Side-chain swaps in a minibinder against an HTH cro/C1-type protein

The starting design is an 83-residue helical minibinder set against an HTH cro/C1-type domain-containing protein from Xanthomonadaceae.

Target: MHWYERVAASLRDRSVSNAEVGRRMTPQVTGQAITLKLQGKRPVTVDELKVFAACAGLTVAEALGDDVIVELQDEKDLVELYRLLSDEQKRAFMEMLKATTGGPR

Starting design: SNEDNEEYILRVLSKLSRKARRTFIRALIIFIIYMLMGKASKTPEEKKAKREELREILKEANKLQPDLPVDIEAFLYYFDKYA

In silico complex, binder last:
């Protein structure tokens, strides 16, 4: 199941319109723009995924799936995802990064 | 602190060529997404398949930047452990 199918189903369950989701975006977008994103026809950022998840009553982790990875490609998306980790998970990620790239001892 | 960690991440990435950086970011994003996913959102089979996909992504990154290779087996060890 694609991430946008999970989000769309949960928005329907909560009776949240695509127009309402669009008003919560920064900058605001139309309900039609939201419709295109929920059809998989437009890319999504981590910032936008956060808004979708909040409107759908899902955590970002509940909304995520492998197919979102294709939409996320740059340093900004990486840093935004890092910021979602718990403090323990952040420590684990940094341990991995330092071990994998030969960081300071 | 968190800001020091974020600066460290960006510094590591800045040492890579544009193509190697984009490829490694893809691997790092996969790692974080799998850390964020709940156990019910992934099966052992899905994690094993992603592990092999990560191996191929990291091999590609090392081909694109051979003078700064990432330690693939270390990455996969931590993927098994934390993701």
């Amino acid at each position: 199941m694609h991430w946008y199918e999970r989000v769309a189903a949960s928005l329907r369950d909560r009776s949240v319109s695509n127009a309402e989701v669009g008003r919560r975006m920064t900058p605001q977008v139309t309900g039609q723009a939201i419709t295109l994103k929920l059809q998989g026809k437009r890319p999504v950022t981590v910032d936008e995924l956060k808004v979708f998840a909040a409107c759908a009553g899902l955590t970002v982790a509940e909304a995520l799936g492998d197919d979102v990875i294709v939409e996320l490609q740059d340093e900004k998306d990486l840093v935004e995802l890092y910021r979602l980790l718990s403090d323990e998970q952040k420590r684990a990620f940094m341990e991995m990064l330092k071990a994998t790239t030969g960081g300071p001892r | 602190s968190n800001e020091d960690n974020e600066e460290y991440i960006l510094r590591v990435l800045s040492k890579l060529s544009r193509k190697a950086r984009r490829t490694f970011i893809r691997a790092l994003i996969i790692f974080i997404i799998y850390m964020l996913m709940g156990k019910a959102s992934k099966t052992p089979e899905e994690k094993k398949a992603k592990r092999e996909e990560l191996r191929e992504i990291l091999k590609e990154a090392n081909k694109l930047q051979p003078d700064l290779p990432v330690d693939i087996e270390a990455f996969l060890y931590y993927f098994d452990k934390y993701a």

Binder helices 1 and 2 cover a hydrophobic target surface that includes L78, L81, F93 and L97. Helix 2 also reaches the target's loop around D66, while helix 4 lies against target E95, M96 and T100. All structures here are modelled, and every effect on binding is predicted from them rather than measured.

1. What does N2Q do in binder helix 1? Prediction: The variant ranks about level with the start, which remains the running best. Glutamine keeps the contact with target K90 and adds a hydrogen bond to it, without evident benefit.

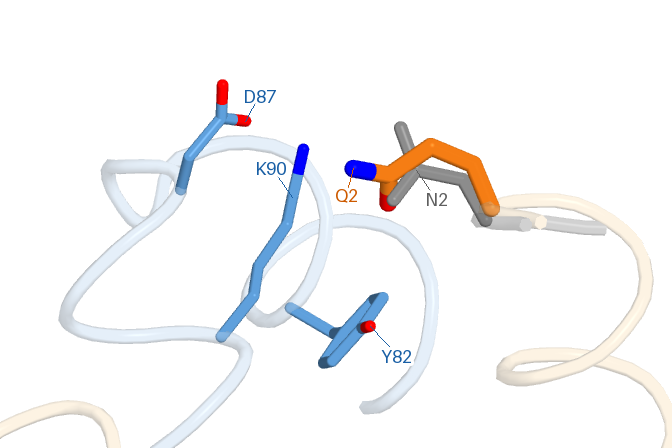
N2Q near target Y82, D87 and K90, with the old side chain gray, the new one orange and target residues blue. Dashes in these pictures mark polar contacts in a single prediction; some don't hold up in repeat predictions, and the text doesn't count them.

2. How does Y78A fare in helix 4? Prediction: It scores about the same and is not kept. Alanine still touches target M96 but gives up tyrosine's hydrogen bond to E95 and contact with A99. The ring appears dispensable here.

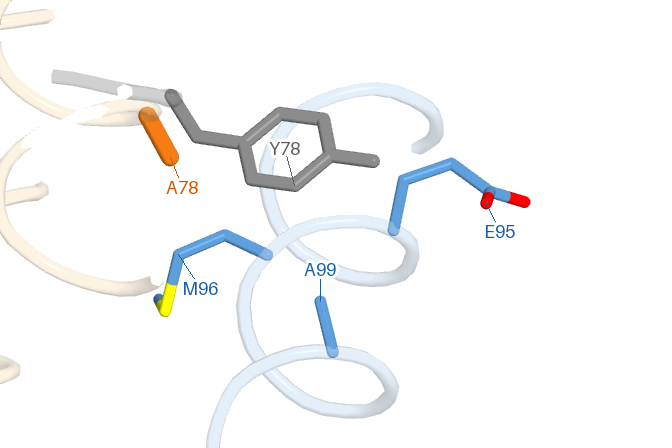
Y78A beside target E95, M96 and A99.

3. What about F75Q, also in helix 4? Prediction: The ranking is essentially unchanged, so the start stays. Glutamine lies against target M96 and T100 as phenylalanine does, suggesting that this site needs no aromatic ring.

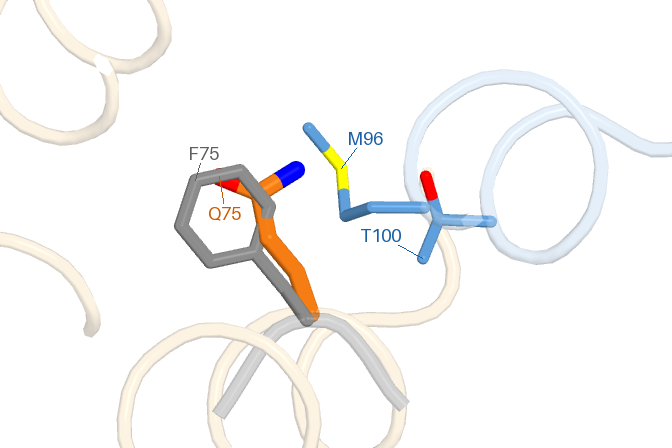
F75Q beside target M96 and T100.

4. What follows from I32V/I33Q/M35L in helix 2? Prediction: This variant outperforms the start in silico and becomes the running best. Position 33 leaves target L64 for V68 and hydrogen-bonds to the I69 backbone, which isoleucine's side chain cannot do. Binder V32 retains target L81, L85 and F93 but loses Y82, while binder L35 retains target L85 and Q89 but loses F93. The new bond may help, though no swap is tested alone.

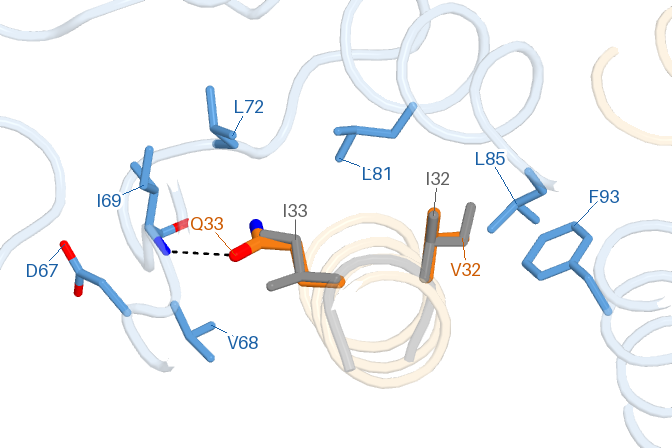
I32V/I33Q among target V68, I69, L81, L85 and F93.

5. Where does I29S/L35Q/L36T land? Prediction: It roughly ties with the running best and is set aside. Serine keeps target L72 but loses D77, L78 and L81, and threonine only grazes target L85 and Q89. Glutamine adds a hydrogen bond to the target's Q89 backbone, perhaps offsetting the lost packing.

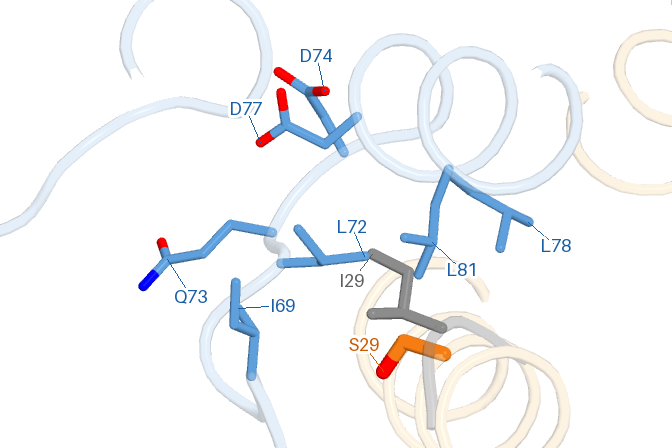
I29S near target L72, D77, L78 and L81.

6. How does V12L/R22H/I29V compare? Prediction: It is comparable by the score and is not adopted. Leucine adds contact with target L97, histidine skims target Q73 as arginine does, and valine loses target D77 while keeping L72, L78 and L81. Hydrophobic packing is largely conserved.

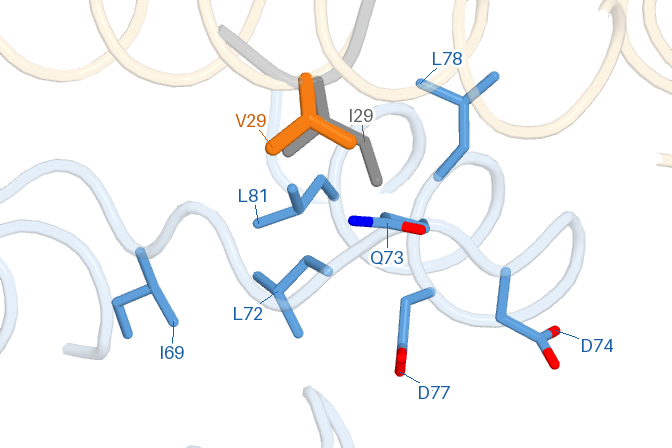
I29V near target L72, D77, L78 and L81.

7. What happens with M37F in helix 2? Prediction: It ranks lower than the running best and is dropped. Phenylalanine keeps methionine's contacts with target D66 and V68 and adds G65 and D67, while binder K42 gains a salt bridge to target D66. Despite these gains, a rigid nonpolar ring may suit this acidic loop poorly.

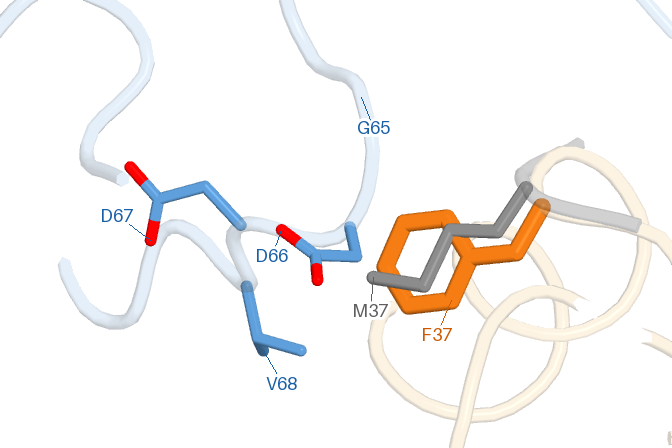
M37F against target G65, D66, D67 and V68.

8. What comes of R22T/Q33I/M37K? Prediction: The variant scores below the running best and is discarded. Threonine contacts target Q73, and lysine forms a salt bridge with target D66 but loses V68. Isoleucine returns to target L64 and forfeits the hydrogen bond to I69. That loss is a plausible cause, although the swaps cannot be separated.

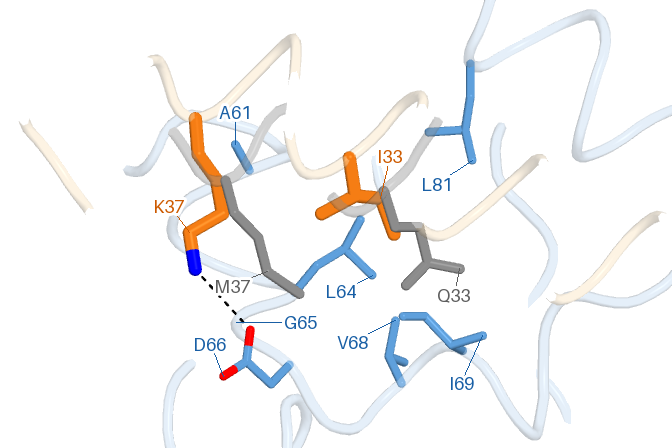
Q33I/M37K near target L64, D66, V68 and I69.

9. What is the effect of F24N/F31E/Q33L? Prediction: The design is far less likely to bind, by the model, and the running best stands. None of the new side chains holds a steady contact. The rings' packing against target F93, M96, L97, T100 and T101 disappears, as does the bond to target I69. Placing a charged glutamate by a hydrophobic surface may add to the cost.

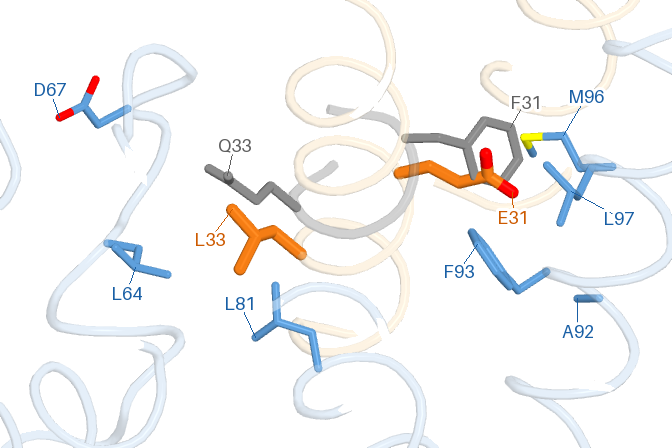
F31E/Q33L near target L64, D67, F93 and M96.

10. How does M37R fare? Prediction: It scores above the running best and takes its place. Arginine preserves methionine's contacts with target D66 and V68 and adds a hydrogen bond to the D66 backbone. Its long stem and positively charged tip probably let it pack and bond along the acidic loop at once.

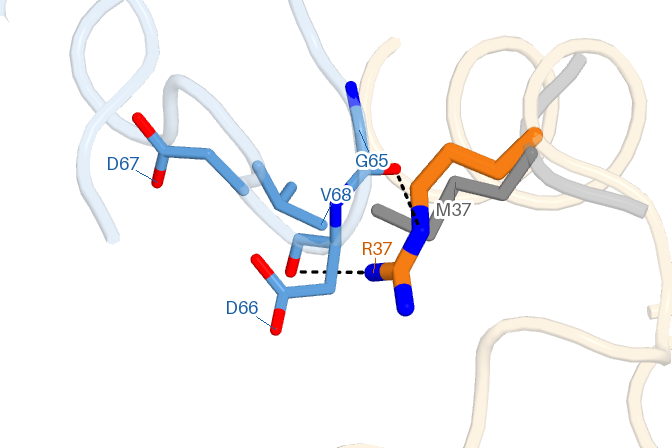
M37R against target G65, D66, D67 and V68.

11. What does T43N do in a binder loop? Prediction: The variant ranks higher and is carried forward as the running best. Neither threonine nor asparagine touches the target consistently, and binder R21 loses contact with target E75. The contacts do not explain the gain.

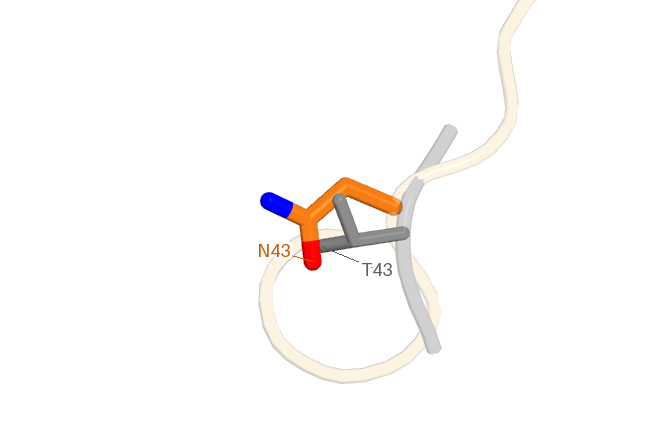
T43N, with no target residue close enough to draw.

12. Where does R21N/V32Y/R37H land? Prediction: It is far inferior by the score and is not kept. Tyrosine bonds to the target's L81 backbone but loses valine's contact with F93. Histidine leaves target D66 and V68 for A61, L64 and G65, and asparagine merely brushes target E75. Crowding at binder position 32 and the loss of arginine's loop contacts could both contribute.

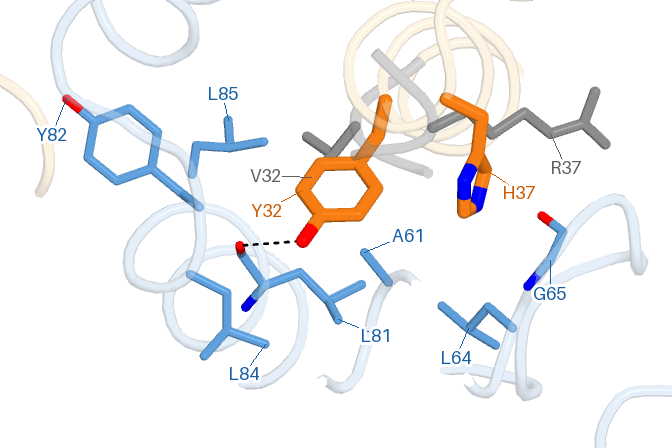
V32Y/R37H among target A61, L64, G65, L81 and L85.

13. What about N5Q in helix 1? Prediction: It performs about equally in silico, leaving the running best in place. Glutamine stays against target M94 but loses the hydrogen bond to target Y82, so that bond seems to matter little.

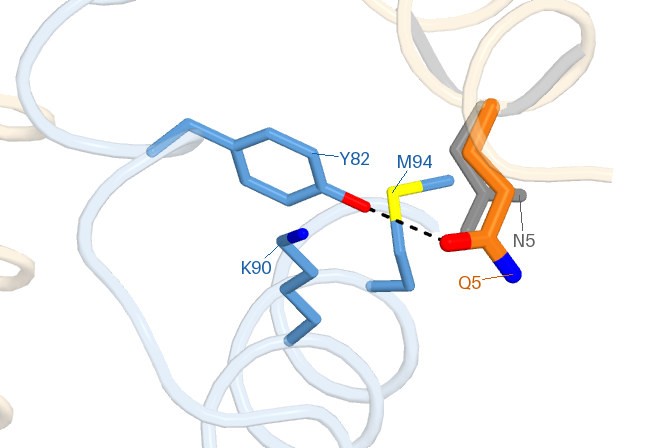
N5Q near target Y82, K90 and M94.

14. How does F24L compare? Prediction: It ranks about even and is not adopted. Leucine lacks the ring's steady contacts with target L97, T100 and T101. This tolerance suggests that losing those contacts does not alone explain variant 9.

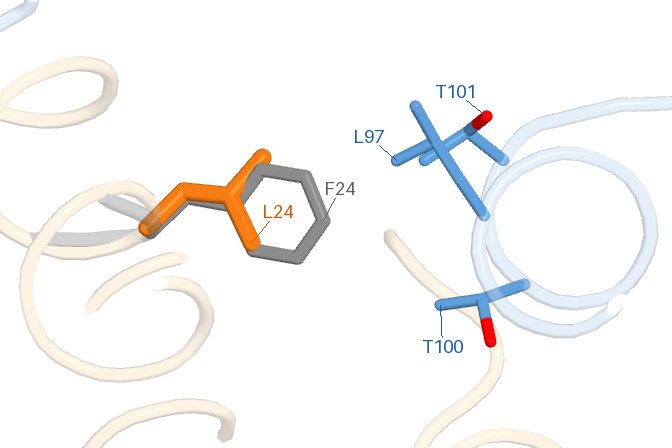
F24L near target L97, T100 and T101.

15. What happens with Q33W? Prediction: It underperforms by a wide margin in silico and is dropped. Tryptophan touches target L64 and I69 but gives up V68 and the hydrogen bond to the I69 backbone. This lone swap suggests that the site favors a slim polar side chain, though added bulk and the lost bond cannot be told apart.

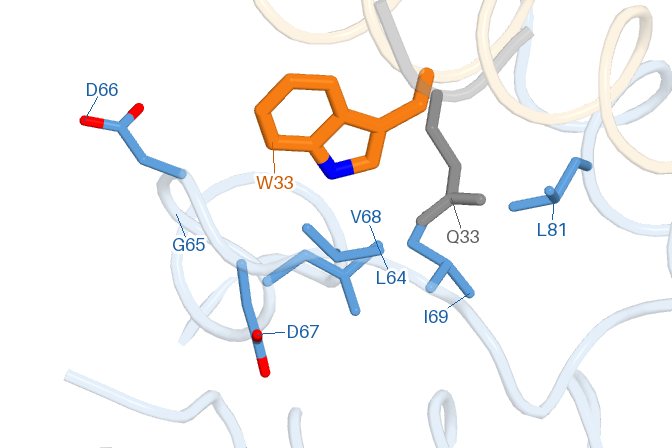
Q33W near target L64, V68 and I69.

16. What follows from F24R/L28F/L35K? Prediction: The variant scores far below the running best and is set aside. Arginine only grazes target T101, losing L97 and T100. Phenylalanine keeps leucine's target partners L78, F93, M96 and L97, while lysine keeps its backbone bond to target Q89 but loses L85 and F93. Charges beside hydrophobic surface, or extra bulk at binder position 28, may be responsible.

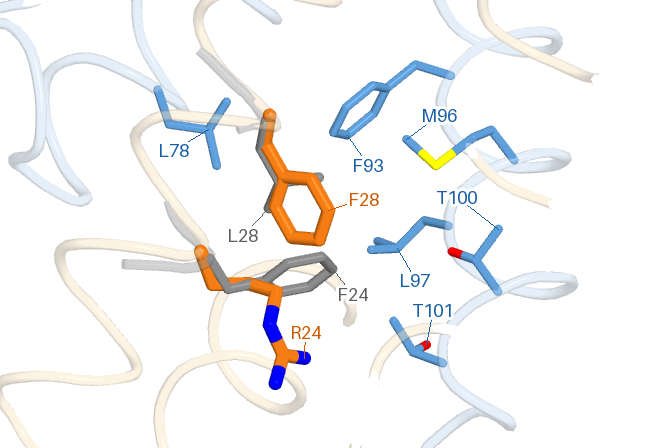
F24R/L28F among target L78, F93, M96, L97, T100 and T101.

The overall best is variant 11, which carries I32V/I33Q/M35L/M37R/T43N. It ranks far higher than the start, and its interface is predicted with confidence.

Final design: SNEDNEEYILRVLSKLSRKARRTFIRALIIFVQYLLRGKASKNPEEKKAKREELREILKEANKLQPDLPVDIEAFLYYFDKYA

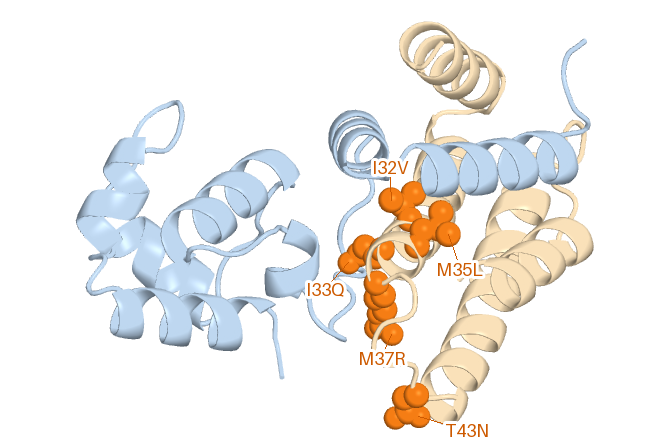
The final complex, with the target pale blue, the binder pale orange and side chains that differ from the start as orange spheres.

What does this target want from a binder? The predictions favor a hydrophobic face with polar side chains beside it. Binder I9, I25, L28, F31, V32 and L35 cover the target surface formed by L78, L81, L85, F93, M96 and L97. Variants with charge at binder position 31 or 35, or a ring at 28 or 32, rank far lower, though always alongside other swaps. Binder positions 2, 5, 24, 75 and 78 tolerate the single swaps tried, and asparagine is favored at 43 for no evident reason.

At the target's loop, the predictions favor flexible side chains that hydrogen-bond to backbone: binder Q33 to target I69, and binder R37 to target D66. The clearest thing to avoid is a bulky aromatic at either position, since tryptophan at 33 and phenylalanine at 37 each lower the ranking on their own.